An antibody Fv against a DUF4404 protein

An aspartate on a helix of the target lies cradled by the starting antibody's heavy chain, which both hydrogen-bonds to it and presses against it. The target is a DUF4404 domain-containing protein from Gammaproteobacteria, possibly a single domain of it. None of these binders has been made or tested, and all structures and binding effects are predictions.

Target sequence: MLPKEKIKGLISELHEKLSATDSSPEQDLLMAQLQAQLDSWEGPKPANGDIKDVVQELLEELEEKHPKAARVMLEILESLGHLGL

Starting Fv: VH: DVQLQESGPSLVKPSQTLSLTCSVTGDSVARRIWSWIRKFPGNRLEYMGYVNSSGSAYYNPSLKSRISITRDTSKNQYYLDLNSVTTEDTATYYCANLNLYYWGQGTLVTVSA VL: DIVLTQSPATLSVTPGNSVSLSCRASQSIRDKLHWYQQKSHESPRLLIKYASTLQSGIPSRFSGSGSGTDFTLSINSVETEDFGMYFCQQLEQLPLTFGGGTKLEIK

Modelled complex:
């Protein structure tokens, strides 16, 4: 499985884990930014660390209320680390 | 490829409700967060608000008492209602996604007696 | 609300010359700034994402720089198709806000 395809799957899983609850405007803004980073991802690596920064912000915002989603976010960060981010 | 198209009246009288429709193709209205933005004469842009993937809305506090943003997932459309309009609401209205990557072509709405 | 101040309001340039457009934020927005071009009777066109990332399909003569509160859009060797309005937009917090624009016109 290509690293990009793995991360796409994890982001889809993150969306699923969060879909059962009402979202705050702050969560909405960060999730939209994450999707935009994924949509703009060209080539084998992201162009910069912006996708990692957005995931870290999401983790800080949501980790206490969404422990299962937090585990998915941590897996995303680990996978990005393997790409040198 | 996501495409957005605004539709609705081009002329609205003061005190009436301005109602616009955005038709979305190439994606589901249910899967993203969809926004309304307007551009006034003189080129000032204002973010109006959004409807999220669960159907909940965010409104710019400057418009909170007058604005409603809703959606119909079966028609793949979302809507703007702006109540009690004045001539100061004359603008070009755009639909877009929340991150503002995809924009409709815009529709000019003139508020005049 | 975060206020974005663009300068100059109007910039006159002869095609072939290079220009820089300024956007300043009233508080830090980190790198969460986008640049748009808007020509008459058209919708905004995304040029630069996150201060410095060139959008796919945008000519390489466009570039962006800055972080925090001070941001610059640069256009090397302006072409006649580049004339129009340029807006910056922040996505650090809601409501999303836009600069007042810079009009790039032929000298």
């Amino acid at each position: 499985m290509l690293p990009k395809e793995k991360i796409k799957g994890l982001i889809s899983e993150l969306h699923e884990k969060l879909s059962a609850t009402d979202s705050s405007p702050e969560q909405d803004l960060l999730m939209a930014q994450l999707q935009a980073q994924l949509d703009s991802w060209e080539g084998p690596k992201p162009a910069n660390g912006d996708i990692k920064d957005v995931v870290q912000e999401l983790l800080e915002e949501l980790e206490e209320k969404h422990p299962k989603a937090a585990r998915v976010m941590l897996e995303i960060l680990e996978s990005l680390g393997h790409l040198g981010l | 490829d996501v495409q957005l198209q605004e539709s609705g009246p081009s002329l609205v009288k003061p005190s009436q409700t301005l109602s616009l429709t955005c038709s979305v193709t190439g994606d589901s209205v249910a899967r993203r967060i969809w926004s309304w933005i307007r551009k006034f004469p003189g080129n000032r842009l204002e973010y109006m608000g959004y409807v999220n993937s669960s159907g909940s809305a965010y409104y710019n506090p400057s418009l909170k008492s007058r604005i409603s943003i809703t959606r119909d997932t079966s028609k793949n459309q979302y809507y703007l209602d702006l109540n009690s309009v004045t001539t100061e609401d004359t603008a070009t209205y755009y639909c877009a996604n929340l991150n503002l990557y995809y924009w409709g072509q815009g529709t000019l709405v003139t508020v005049s007696a | 609300d975060i206020v974005l101040t663009q300068s100059p309001a109007t910039l006159s340039v002869t095609p072939g010359n290079s220009v820089s457009l300024s956007c300043r934020a009233s508080q830090s927005i980190r790198d969460k700034l986008h640049w748009y071009q808007q020509k008459s009777h058209e919708s905004p066109r995304l040029l630069i994402k996150y201060a410095s990332t060139l959008q796919s399909g945008i000519p390489s003569r466009f570039s962006g720089s800055g972080s925090g509160t001070d941001f610059t859009l640069s256009i090397n060797s302006v072409e006649t198709e580049d004339f129009g309005m340029y807006f910056c937009q922040q996505l650090e917090q809601l409501p999303l806000t836009f600069g007042g624009g810079t009009k790039l016109e032929i000298k």

Numbering is sequential along each chain, following no antibody scheme. Binder residues are marked heavy or light, and all others belong to the target.

The aspartate is D28, surrounded by heavy I33, heavy Y50 and heavy N52. Nearby, P25, L29, A32 and A36 offer a nonpolar surface, met largely by the third loop of each chain. The light chain also hydrogen-bonds to Q33 and S40 and forms salt bridges with E57. Each variant is compared with the parent sequence, meaning the best design up to that point.

The first variant combines heavy Y50R and heavy N99Y, replacing a tyrosine that hydrogen-bonds to D28 and an asparagine that rests on A36. The predicted consequence for complex formation is a large loss. The complex cannot be modelled reliably, so no contacts explain the result, and both substitutions are dropped.

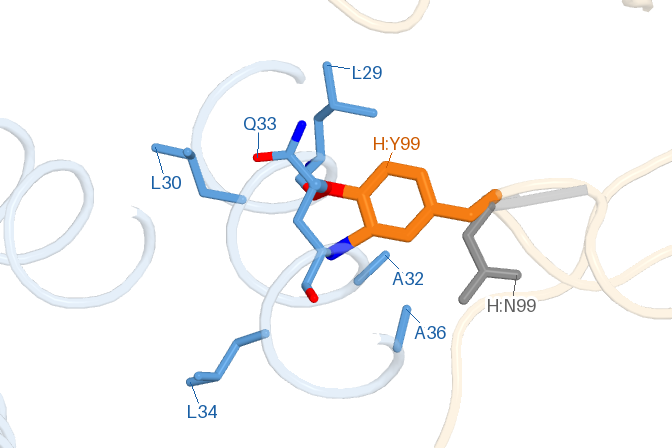
Heavy N99Y near target L29, A32, Q33 and A36, with the old side chain gray, the new one orange and the target residues blue. In every panel, a dashed line is a polar contact in that particular model; the text counts only contacts that most of the models share.

Heavy S54H comes with heavy N99L. The serine has no steady partner, while the asparagine lies against A36. The computed affinity exceeds that of the parent sequence, and both are kept. The histidine meets D22, and the leucine covers A32 and Q33. Heavy N52 and heavy S56 gain hydrogen bonds to D22, while Q33 trades its bond with the light L91 backbone for one with light Y50. Better helix packing and a firmer hold on the D22 loop may both contribute.

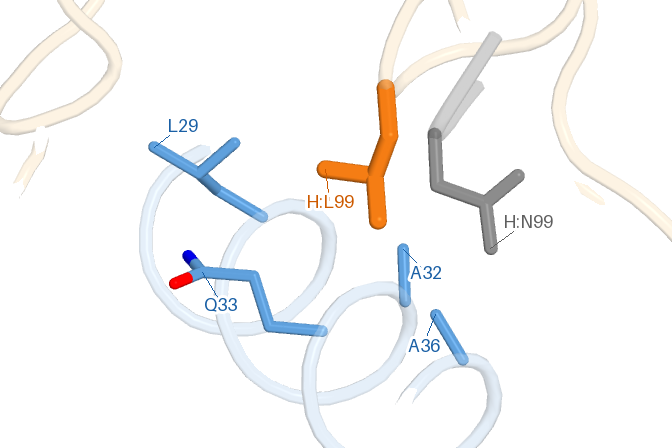
Heavy N99L beside target L29, A32, Q33 and A36.

Heavy S56R and heavy Y58M replace the serine now bonded to D22 and a tyrosine lying against P25. In this variant, predicted recognition of the target is far poorer than in the parent sequence. The arginine forms a salt bridge with D22 and the methionine still reaches P25, but heavy N52 loses its bond to D22. Either a disturbed polar network or the missing ring could be responsible.

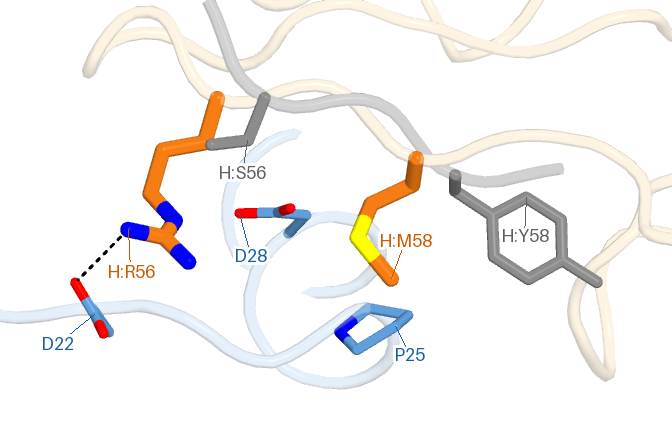
Heavy S56R and heavy Y58M with target D22, P25 and D28.

Heavy L99F enlarges the side chain that covers A32 and Q33. The modelled effect on complex formation is a large loss. The ring extends to L29 and A36 as well, yet heavy Y101 leaves A36, heavy N52 releases D22, and light R30 no longer lies against E57. Phenylalanine is probably too bulky here, gaining local contact by shifting the rest of the interface.

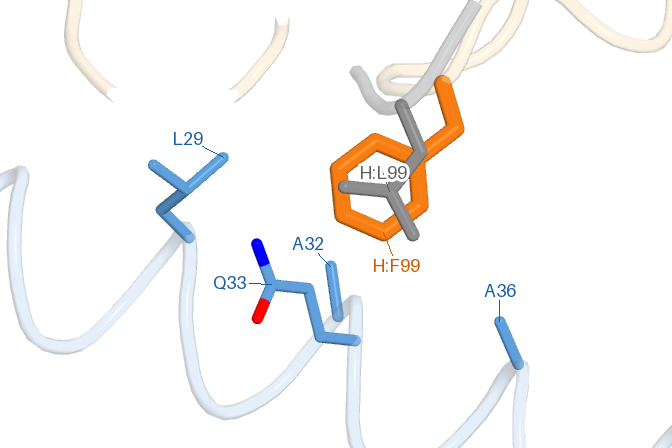
Heavy L99F among target L29, A32, Q33 and A36.

Light Y50F removes the hydroxyl from a second-loop tyrosine that hydrogen-bonds to Q33. Its predicted affinity surpasses that of the parent sequence, and the substitution is carried forward. The ring now lies along Q33, A36 and Q37, light K32 settles against Q33, and light K49 bonds to S40. Without a hydroxyl to satisfy, the ring may sit more snugly on the helix.

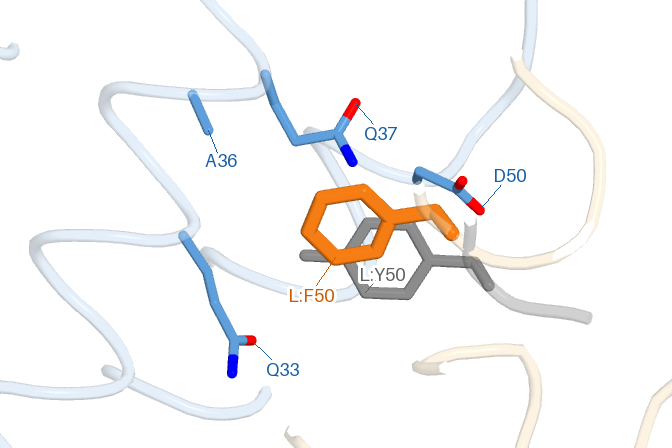
Light Y50F with target Q33, A36, Q37 and D50.

Heavy Y58F makes the same chemical change in the second heavy loop, where the tyrosine rests on P25. Recognition is expected to be poorer than in the parent sequence. Phenylalanine keeps the proline contact and nothing else is seen to change, so the contacts leave this result unexplained.

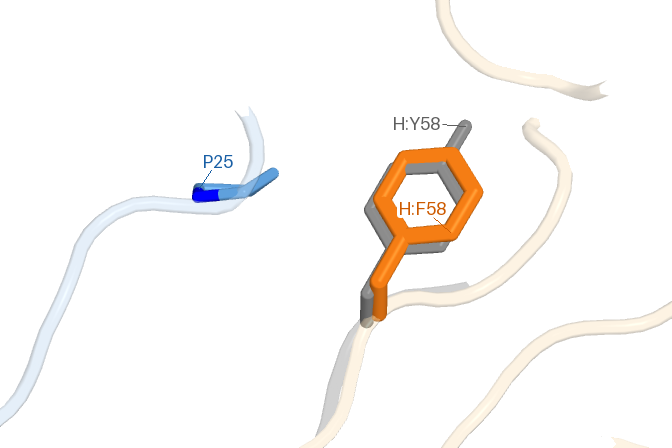
Heavy Y58F beside target P25.

Heavy L99I exchanges the leucine on A32 and Q33 for its isomer. For complex formation, the computed result is a loss. Isoleucine keeps A32 but gives up Q33, and light R30 fits less closely against E57. Since size and polarity hardly differ, the likely cause is shape, with isoleucine branching nearer the backbone.

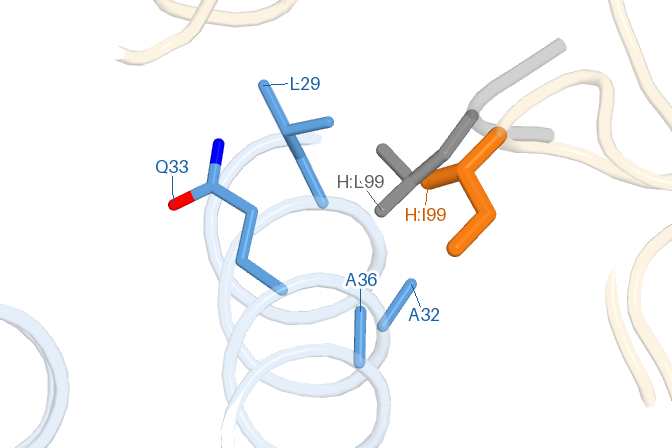
Heavy L99I near target L29, A32, Q33 and A36.

Heavy S56N puts an amide in place of the serine hydroxyl that bonds to D22. The predicted affinity trails that of the parent sequence. Asparagine bonds to the T21 backbone instead, and both heavy N52 and heavy H54 lose touch with D22. One new bond seems a poor exchange for the arrangement around that aspartate.

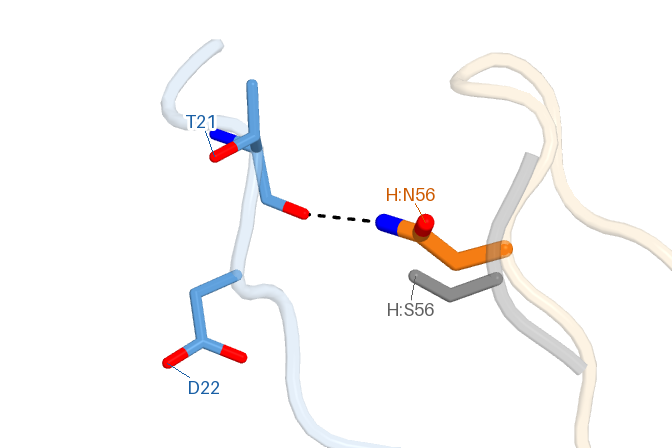
Heavy S56N with target T21 and D22.

Heavy L99D brings a charge to the position where leucine covers A32 and Q33. Modelled recognition is weaker than in the parent sequence. The aspartate only grazes A32 and A36, and light L91 loses its packing with Q33. A carboxylate is costly to strip of water, and these alanines presumably offer little in return.

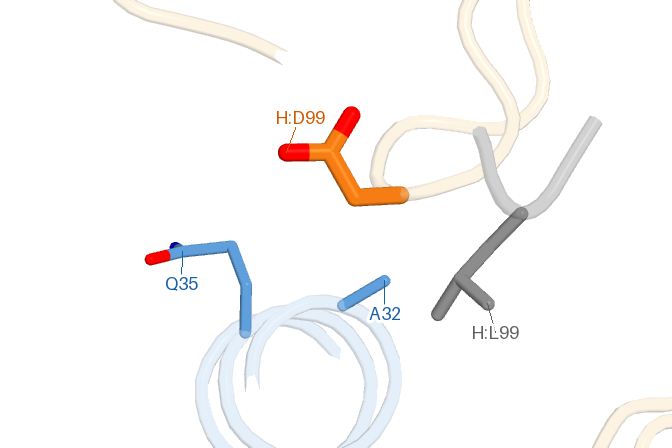
Heavy L99D near target A32 and Q35, with the old binder laid onto the new pose.

Light R30G removes a first-loop side chain that lies against E57 and forms a salt bridge with it. The expected consequence for complex formation is a loss. Glycine finds no lasting contact, and light F50 slips off Q33. The charge pair probably matters, although added loop flexibility could also play a part.

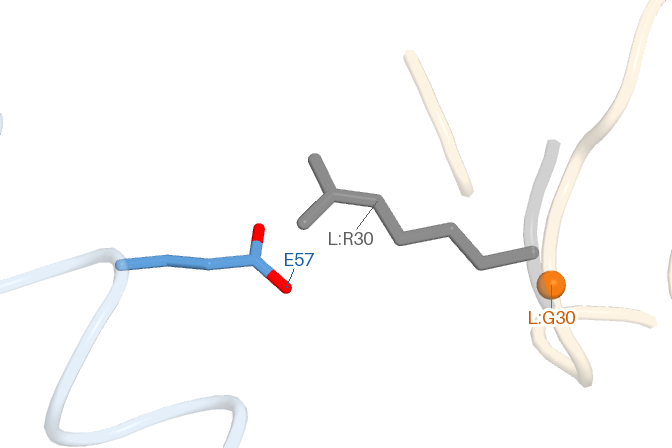
Light R30G opposite target E57.

Heavy N52K is paired with light F50H. The asparagine hydrogen-bonds to D22, S23 and D28, and the phenylalanine spans Q33, A36 and Q37. The computed affinity falls far below that of the parent sequence. Lysine bonds to S23 and forms a salt bridge with D28, but heavy H54 and heavy S56 let go of D22, and the new histidine merely brushes Q37. Both regions appear to suffer, and their shares cannot be separated.

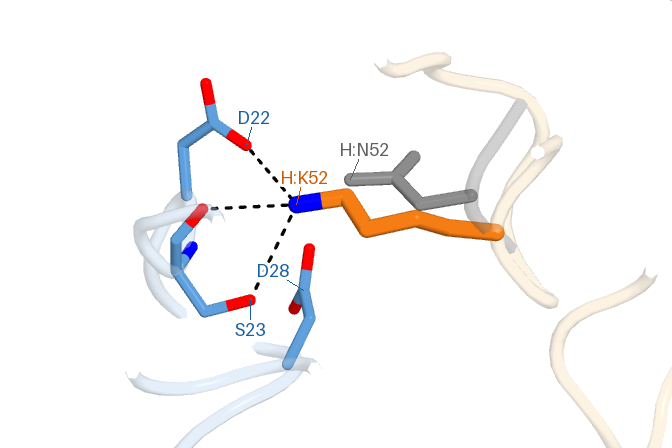
Heavy N52K among target D22, S23 and D28.

Heavy L99N returns the leucine on A32 and Q33 to the starting asparagine. Predicted recognition is poorer than in the parent sequence. The asparagine touches A32 and bonds to its backbone, but neither it nor light F50 rests on Q33. This reversion isolates the leucine's contribution and suggests that well-fitted nonpolar contact is worth more here than a hydrogen bond.

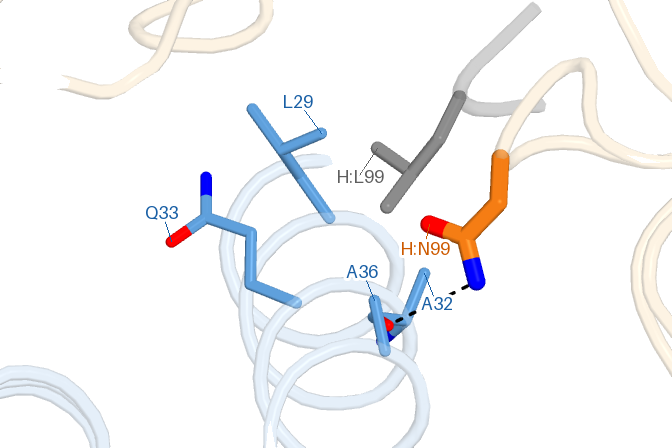
Heavy L99N beside target L29, A32, Q33 and A36.

Heavy H54S, another reversion, comes with light K32R. The histidine lies on T21 and D22 and bonds to the S19 and T21 backbone, while the lysine engages Q33 and E57. The predicted effect on complex formation is a large loss. Serine makes no steady contact, and heavy N52 and heavy S56 lose their bonds to D22. Arginine keeps the lysine's polar interactions but not its packing against Q33. The histidine may brace its neighbours, though either substitution could carry the cost.

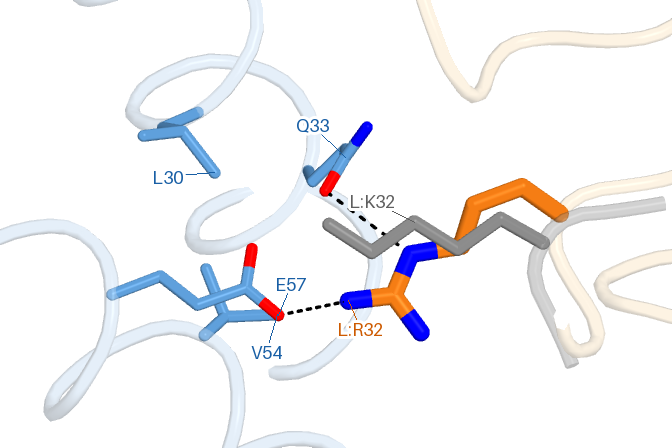
Light K32R with target L30, Q33, V54 and E57.

Heavy S56H and light Q93E alter the serine bonded to D22 and a glutamine that just skims L29. The modelled affinity lags far behind that of the parent sequence. The new histidine has no stable partner, heavy N52 and heavy H54 disengage from D22, and the glutamate remains marginal. Disruption around D22 is a plausible cause, perhaps compounded by extra negative charge facing an acidic target.

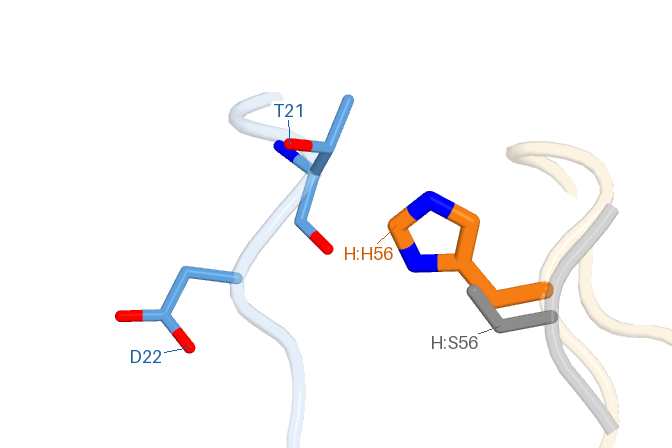
Heavy S56H near target T21 and D22.

Heavy S56A simply deletes the hydroxyl that bonds to D22. Computed recognition is poorer than in the parent sequence. Alanine stands clear of the target, and heavy N52 and heavy H54 again lose D22. Crowding can hardly explain the effect of so small a residue, which suggests that the hydroxyl itself helps organize the network.

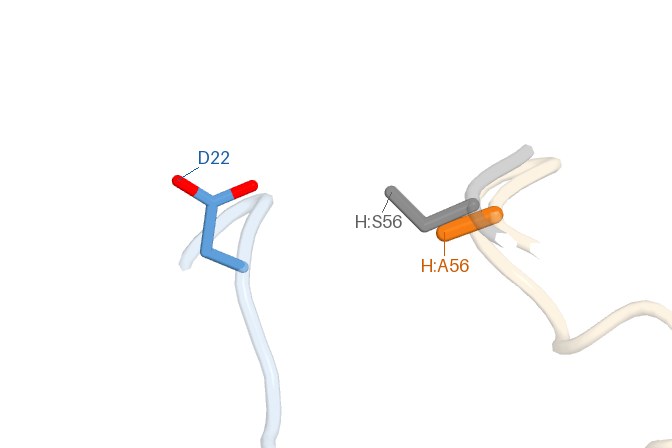
Heavy S56A beside target D22.

Light D31R reverses the charge of a first-loop aspartate that sits close to the target's D50. The predicted consequence for complex formation is a gain, and the substitution enters the parent sequence. Arginine lies against D50 and forms a salt bridge with it, leaving other contacts unchanged. Turning repulsion into attraction is the likely reason.

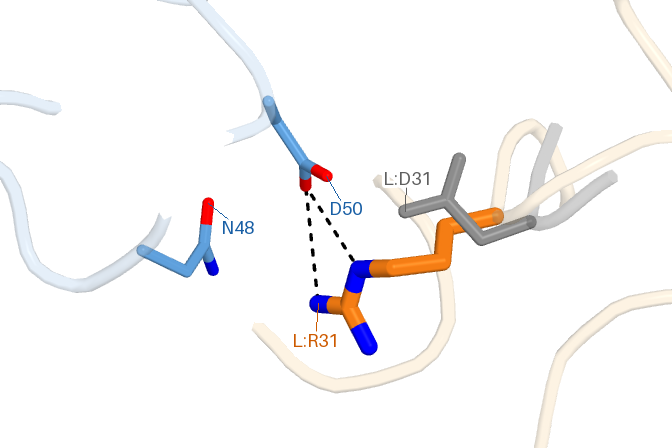
Light D31R with target N48 and D50.

Heavy S56Y and light R31K replace the serine bonded to D22 and the arginine paired with D50. The expected affinity trails that of the parent sequence. Tyrosine finds no steady contact, heavy N52 loses D22, and heavy H54 loses T21. Lysine retains the salt bridge without the packing. The pattern resembles other substitutions of heavy S56, but the lysine may also contribute.

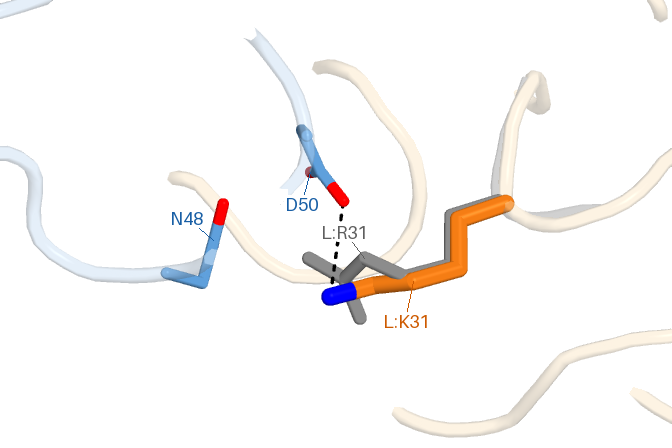
Light R31K near target N48 and D50.

The best design overall carries heavy S54H, heavy N99L, light Y50F and light D31R. It is predicted to bind far better than the starting Fv, and its interface is modelled with confidence.

Final Fv: VH: DVQLQESGPSLVKPSQTLSLTCSVTGDSVARRIWSWIRKFPGNRLEYMGYVNSHGSAYYNPSLKSRISITRDTSKNQYYLDLNSVTTEDTATYYCANLLLYYWGQGTLVTVSA VL: DIVLTQSPATLSVTPGNSVSLSCRASQSIRRKLHWYQQKSHESPRLLIKFASTLQSGIPSRFSGSGSGTDFTLSINSVETEDFGMYFCQQLEQLPLTFGGGTKLEIK

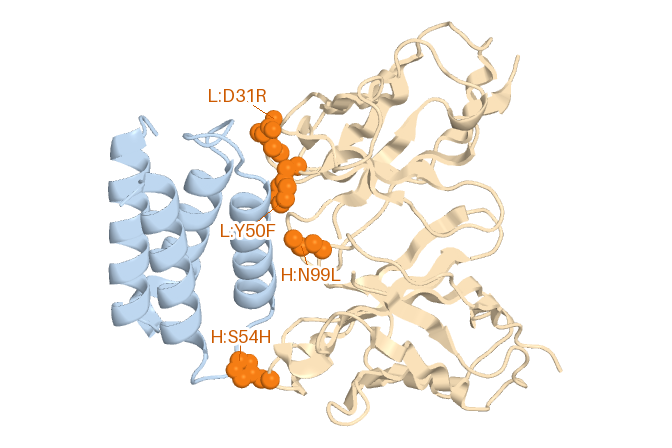
The whole final complex, with the target pale blue, the binder pale orange and the side chains that differ from the start as orange spheres.

At the target's S19 to D28 stretch, the predictions favor a closely fitted hydrogen-bond network. Heavy Y50 and heavy N52 hold D28, with heavy I33 alongside, while heavy N52 and heavy S56 share D22. Heavy H54 reaches the adjoining backbone, although its benefit is never tested alone. Every variant that replaces heavy S56 fares worse, and over P25, tyrosine is preferred to phenylalanine at heavy 58.

Along the helix bearing A32, Q33 and A36, they favor nonpolar side chains of matching shape: leucine at heavy 99 and phenylalanine at light 50, with heavy L98, light K32 and light L91 completing the contact. Opposite D50 and E57, they favor a positively charged first light loop, made up of light R30, light R31 and light K32.

The changes they disfavor are aromatic, beta-branched or polar residues at heavy 99, an acid facing D50, and removal of the arginine facing E57. Nor is a new salt bridge enough in itself: the variants that add one at D22 or D28, each alongside a second substitution, lose existing hydrogen bonds and are predicted to bind far more weakly.